Side-chain changes in a minibinder against an Hpt protein

The target was an Hpt (histidine phosphotransfer) protein from Alphaproteobacteria. Its binding site was a largely helical surface, with a patch of nonpolar and small residues bordered by polar and charged side chains and a short loop.

Target sequence: MRGSNHAKLFEERDVSVGPTPVDLKHLSRQTMGDQALALEVLGMFRRQTEGLGERIRTSDLQSRREMAHALVGSARGVGAMEIAACAAGIEKEPADEESIMRLVSLIHEANEFISELS

The starting design was an 85-residue minibinder: MSEKERVEKILEVIFKLPIKRAELAKKLAEEIEKNELSEEEIRLAIKKMLKNGISKNRIAVGFGFGSDEKIQEKAEKILKEIEKE

The two are predicted to dock like this:
Amino acid sequence: MRGSNHAKLFEERDVSVGPTPVDLKHLSRQTMGDQALALEVLGMFRRQTEGLGERIRTSDLQSRREMAHALVGSARGVGAMEIAACAAGIEKEPADEESIMRLVSLIHEANEFISELS
Amino acid sequence: MSEKERVEKILEVIFKLPIKRAELAKKLAEEIEKNELSEEEIRLAIKKMLKNGISKNRIAVGFGFGSDEKIQEKAEKILKEIEKE
């Protein structure tokens, strides 16, 4: 989205009221309104979550807990609140395969959303 | 091993990683949590990050991603104290 007049992440008129994979108001608060820092954060999240659902699915239960725990923090930081909630559930019940498959879907949705912003 | 030596050893490893800016701070925060560094050790590490050109805001954001709330609160306190110096 380079060079677009609508490249600004935090325009208040464009912030959707409905559920979005990433809460941009939250992200703006976390990055002190610094758009370059927000993009840096989104990039860190995309790199962290690349392939993460598959890694969680194929790991033992203790590894699942550890990866889910780390994801909760990162997801809350970026404003991906559905991912954070799903990951917290997996941390508590790491054998729940349905939650892991939901996490894979949520990650895909969030990363598609992020790709449309940059 | 002294507090300073422990911090320097951790930072030596971190600064060799192919990562930058806020991601370096995130990695530092992860190591702080894993190794249970003291507030004094955290302060030394943050000062070194600043000297390496990593901005206050990127340090705060990196700690928000890499550590729990307890460590995040310590980092915010330390950053405010350094600002007053």
């Amino acid at each position: 989205m380079r060079g677009s007049n609508h490249a600004k992440l935090f325009e208040e008129r464009d912030v959707s009221v409905g559920p979005t994979p990433v809460d941009l108001k939250h992200l703006s608060r976390q990055t002190m309104g610094d758009q370059a820092l927000a993009l840096e954060v989104l990039g860190m999240f995309r790199r962290q979550t690349e392939g993460l659902g598959e890694r969680i699915r194929t790991s033992d239960l203790q590894s699942r807990r550890e990866m889910a725990h780390a994801l909760v923090g990162s997801a809350r930081g970026v404003g991906a609140m559905e991912i954070a909630a799903c990951a917290a559930g997996i941390e508590k019940e790491p054998a729940d395969e349905e939650s892991i498959m939901r996490l894979v879907s949520l990650i895909h949705e969030a990363n598609e959303f992020i790709s449309e912003l940059s | 091993m002294s507090e300073k030596e422990r911090v320097e050893k951790i930072l030596e490893v971190i600064f060799k990683l192919p990562i930058k800016r806020a991601e370096l701070a995130k990695k530092l925060a992860e190591e702080i949590e894993k190794n249970e560094l003291s507030e004094e050790e955290i302060r030394l590490a943050i000062k070194k990050m600043l000297k390496n050109g990593i901005s206050k805001n990127r340090i705060a954001v990196g700690f928000g991603f890499g550590s729990d709330e307890k460590i995040q609160e310590k980092a915010e306190k330390i950053l405010k104290e350094i600002e007053k110096e």

All structures and binding effects described here were predicted by computation, and none was measured. Each variant was made from the baseline, the best design up to that point. At the outset, the binder met the target through its second and fourth helices.

The first variant changed F to E at position 65, in binder helix 4, where the phenylalanine ring lay against target V41, S74, G77 and V78. This was expected to reduce affinity. The variant could not be placed on the target with confidence, plausibly because a carboxylate is costly to bury on a surface with no countercharge.

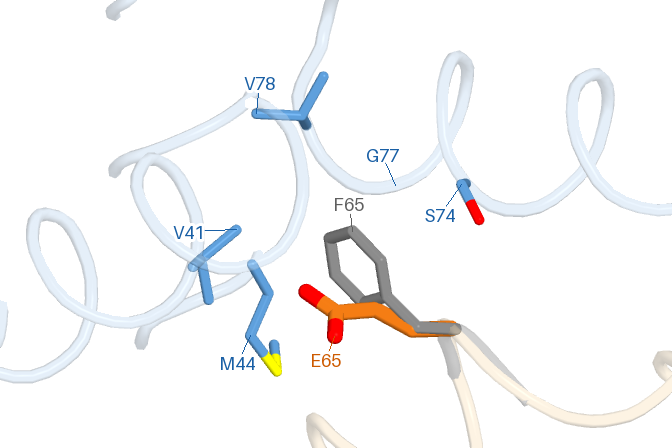
F to E at position 65 is overlaid on the earlier pose, with the old side chain gray, the new one orange, and target V41, M44, S74, G77 and V78 blue. Throughout, dashed lines are the polar contacts of just the one model drawn; a bond that most other predictions lack is treated as absent in the text.

Binder R58, also in helix 4, rested on target L37 and formed a salt bridge with target E40. Changing R to K at position 58 was expected to reduce affinity, and left no reliable model of the complex. Lysine keeps the positive charge, so arginine's longer reach or broader hydrogen-bonding group may have mattered.

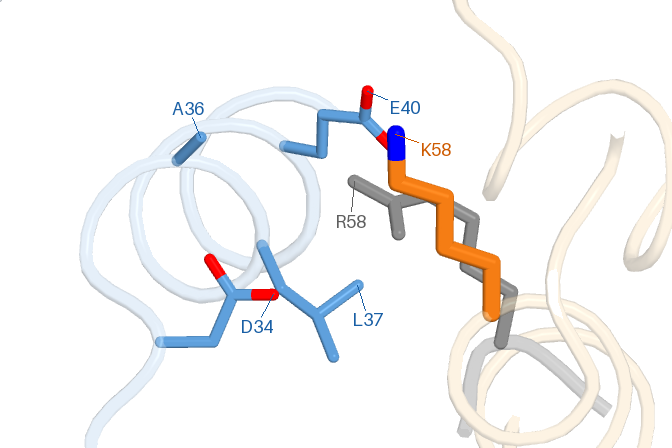
R to K at position 58 is shown with target D34, A36, L37 and E40.

Next came V to I at position 61, a helix 4 residue that also touched target L37. Reduced affinity was predicted, and the binder's placement became uncertain. Isoleucine is just one carbon larger, which suggested little spare room there.

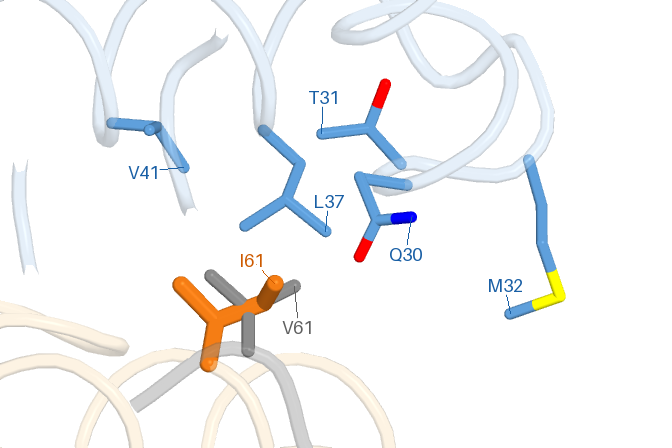
V to I at position 61 appears beside target Q30, T31, M32, L37 and V41.

In helix 2, binder E23 lay against target M44 and made a salt bridge with target R47. A change of E to Y at position 23 was expected to reduce affinity. No dependable pose emerged, but a bulky, neutral ring could not have preserved the charge pair.

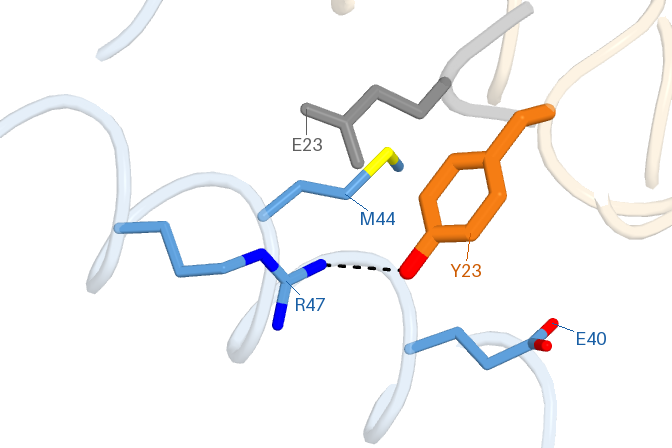
E to Y at position 23 is shown with target E40, M44 and R47.

One variant combined E to R at position 23, E to K at position 33 and R to Q at position 58. Binder E23 and R58 had paired with target R47 and E40, respectively, while E33 in helix 2 only grazed target H69. The combination was expected to reduce affinity, and its binding arrangement was unresolved. Loss of both salt bridges was a reasonable explanation, though no single change could be blamed.

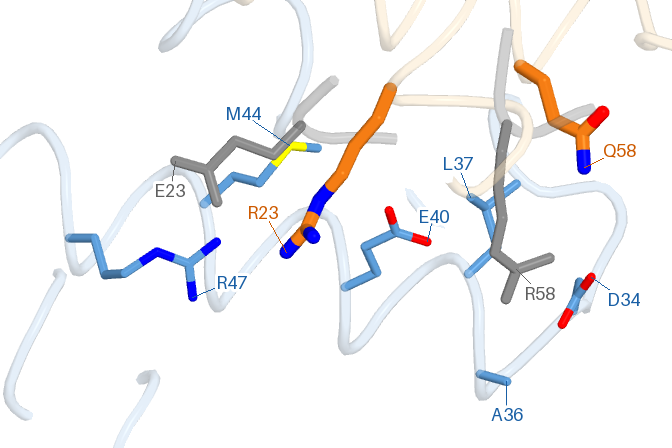
E to R at position 23 and R to Q at position 58 appear with target D34, A36, L37, E40, M44 and R47.

Changing F to H at position 65 replaced the ring that covered target V41, S74, G77 and V78. The prediction was for reduced affinity, without a trustworthy pose. Histidine is aromatic too, but was probably too polar for this patch.

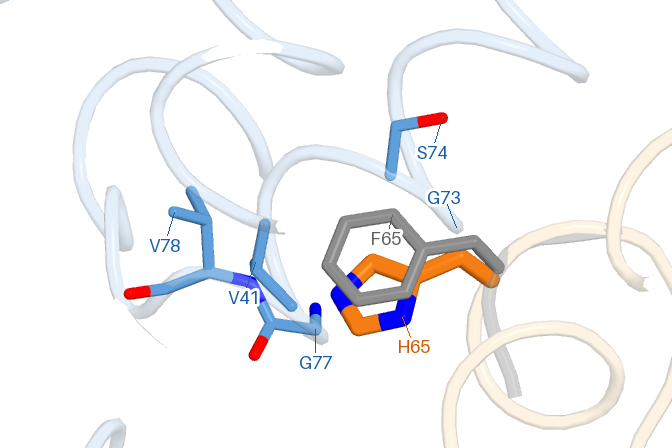
F to H at position 65 is overlaid on the earlier pose beside target V41, G73, S74, G77 and V78.

The same phenylalanine contacts were at stake with F to D at position 65. This change was likewise expected to reduce affinity and gave no clear placement. Together, glutamate, histidine and aspartate pointed to a need for a nonpolar side chain here.

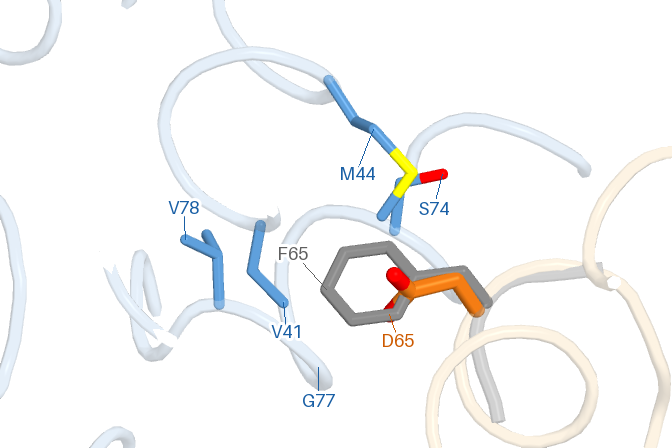
F to D at position 65 is overlaid on the earlier pose beside target V41, M44, S74, G77 and V78.

Another variant joined A to V at position 22, E to K at position 23 and R to Y at position 58. Binder A22, in helix 2, had touched target M44 and made a backbone hydrogen bond to target E40, while the other two residues supplied the salt bridges. Affinity was expected to fall, and the new contacts could not be assigned. Removing both charge pairs was again a likely cause, with valine's own effect unknown. The starting design remained the baseline.

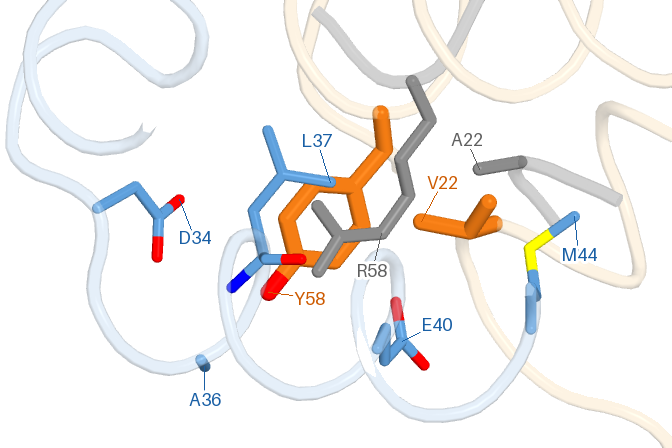
R to Y at position 58 and A to V at position 22 appear with target D34, A36, L37, E40 and M44.

Binder K26, in helix 2, leaned on target M44. Changing K to Q at position 26 was expected to enhance affinity, and this variant became the baseline. Glutamine kept the same contact, so the contacts alone did not explain the gain. A neutral amide may have been easier to accommodate beside methionine than a charge.

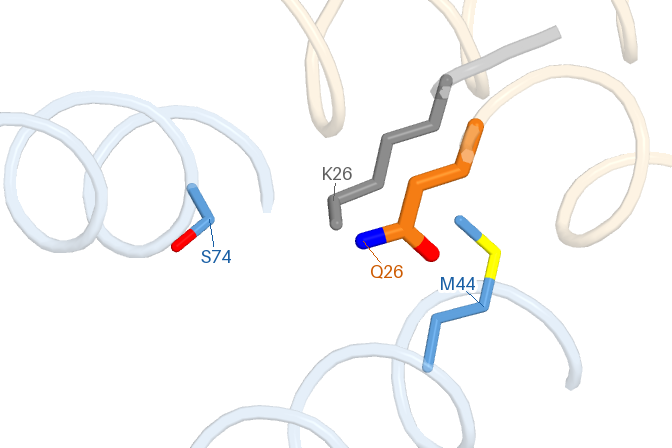
K to Q at position 26 is shown with target M44 and S74.

In helix 4, binder N57 touched M32 in the target's loop. A change of N to K at position 57 was expected to enhance affinity greatly and was carried forward. Lysine retained the M32 contact and added a salt bridge with target D34, a pairing suited to its hydrocarbon stem and charged tip. Binder E23 and Q26 also gained hydrogen bonds to target Q48, so the benefit may have been spread across the interface.

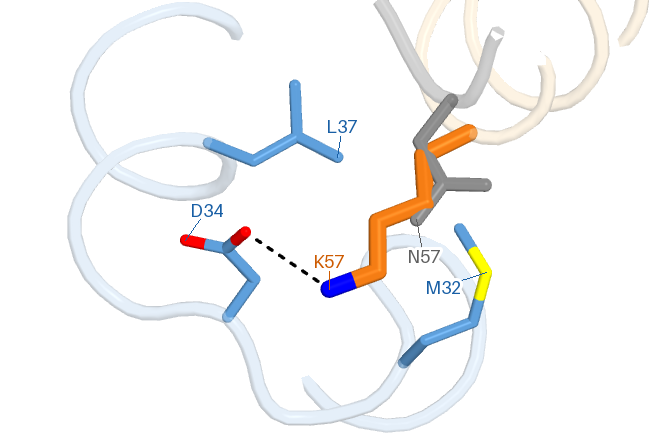
N to K at position 57 is shown with target M32, D34 and L37.

The next variant changed A to F at position 60, where the helix 4 alanine had no consistent contact with the target. With enhanced affinity predicted, it became the baseline. The ring only brushed target Q30 and M32. Elsewhere, binder S67 settled against target H69 and hydrogen-bonded to its backbone, and binder E69 met target R76. Some of the gain may therefore have come from a shift in how the binder sat.

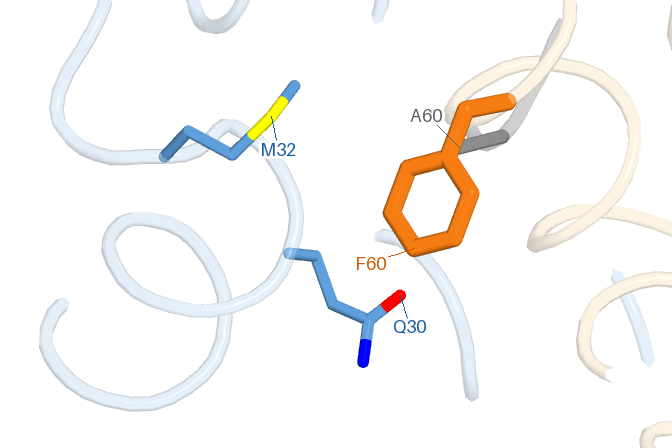
A to F at position 60 appears beside target Q30 and M32.

Three changes were then made together: A to L at position 22, F to M at position 65 and D to S at position 68. In the baseline, binder A22 made its backbone hydrogen bond to target E40, F65 covered its patch and shared a backbone-to-backbone hydrogen bond with target S74, and D68, in a binder loop, had no lasting contact. The set was expected to enhance affinity, and all three changes were kept.

Binder L22 now lay against target E40, V41 and M44. M65 kept the backbone bond and touched target V41, M44, S74 and G77, while S68 skimmed target R76. Binder F60 settled onto target Q30, to which Q72 in binder helix 5 gained a hydrogen bond. Contacts from binder R21 to target E40 and from binder S67 to target H69 were lost. Fuller nonpolar packing around target V41 and M44 may have helped, but the individual contributions could not be separated.

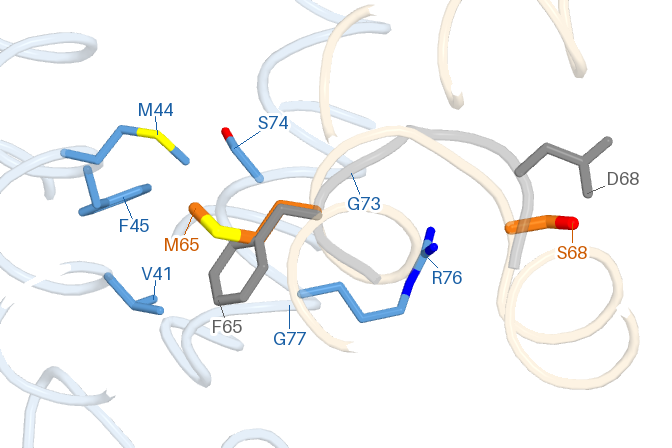
F to M at position 65 and D to S at position 68 appear with target V41, M44, F45, G73, S74, R76 and G77.

A reversion, K to N at position 57, replaced the lysine that touched target M32 and paired with target D34. Affinity was expected to stay about the same, and the baseline kept lysine. Asparagine held the M32 contact without the salt bridge. Lysine's large earlier benefit thus seemed to depend on context, perhaps because contacts acquired since then made the bridge less necessary.

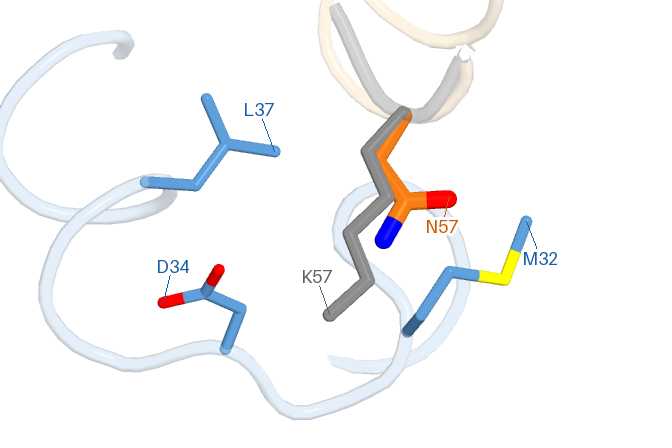
K to N at position 57 is shown with target M32, D34 and L37.

Binder Q72 was hydrogen-bonded to target Q30. Changing Q to A at position 72 was expected to reduce affinity. Alanine made no persistent contact, and binder F60 also lost its packing against target Q30 and M32. The glutamine may have held that edge of the interface in place for the ring.

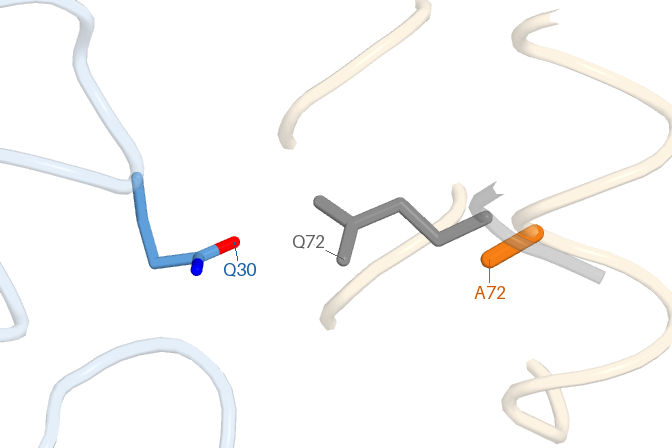
Q to A at position 72 appears beside target Q30.

The ring lying on target Q30 and M32 was itself replaced by F to I at position 60. Reduced affinity was the predicted result. Isoleucine did not steadily engage the target, and binder M65 lost contact with target G77. Like alanine, it probably lacked phenylalanine's reach.

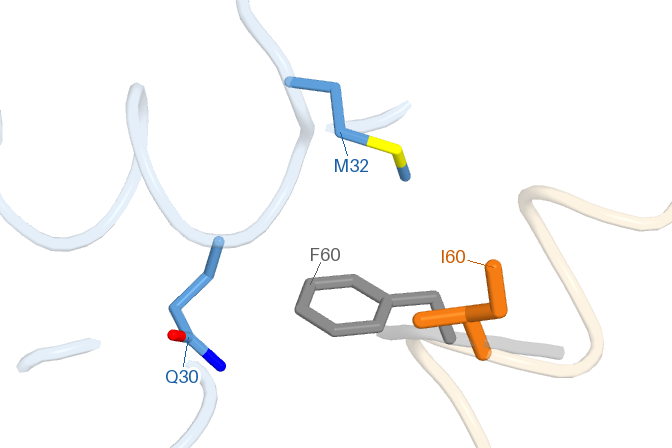
F to I at position 60 is shown with target Q30 and M32.

A change of Q to S at position 72 put a hydroxyl in place of the amide bonded to target Q30. It was expected to reduce affinity sharply. Serine formed no stable contact, and binder F60 again came away from target Q30 and M32. A polar group on so short a side chain apparently could not span the gap, although the contacts did not explain why serine fared worse than alanine.

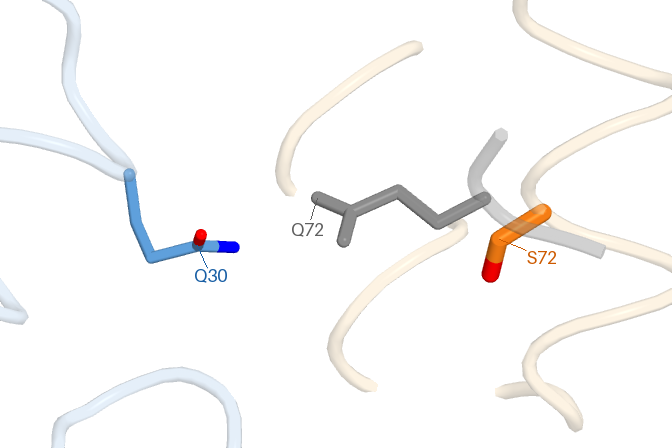
Q to S at position 72 appears beside target Q30.

With K to W at position 57, a large aromatic group replaced the lysine contacting target M32 and D34. A large reduction in affinity was expected, and no convincing pose was found. Since asparagine had given up the salt bridge at no clear cost, tryptophan's bulk beside the target loop was the likelier cause.

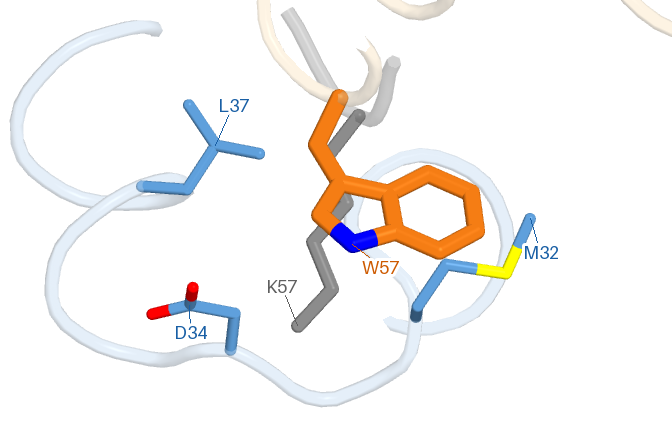
K to W at position 57 is shown with target M32, D34 and L37.

The best design overall carried L22, Q26, K57, F60, M65 and S68. Its interface was modelled with confidence, and its expected affinity was far higher than that of the starting design.

Final sequence: MSEKERVEKILEVIFKLPIKRLELAQKLAEEIEKNELSEEEIRLAIKKMLKNGISKKRIFVGFGMGSSEKIQEKAEKILKEIEKE

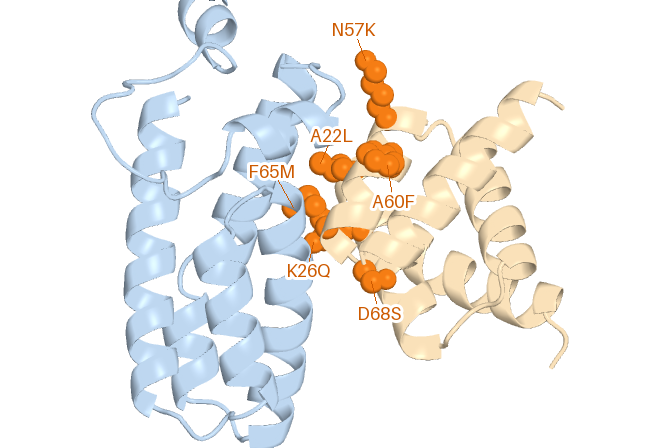
The whole final complex is shown with the target pale blue, the binder pale orange and side chains that differ from the start as orange spheres.

The predictions favored a binder that covered the target's L37, V41 and M44 patch with well-fitted nonpolar side chains: leucine at position 22, valine at 61 and methionine or phenylalanine at 65, though leucine and methionine were tested only together. Around this center, they favored arginine at position 58 to pair with target E40, glutamate at 23 beside target M44, and neutral glutamine at 26 near target Q48. At the edge formed by target Q30, M32 and D34, they favored the reach of phenylalanine at position 60 and glutamine at 72, with lysine at 57, where asparagine served about as well in the finished interface. They argued against polar or acidic residues at position 65, isoleucine at 61, replacement of E23 or R58, shorter side chains at 60 or 72, and tryptophan at 57.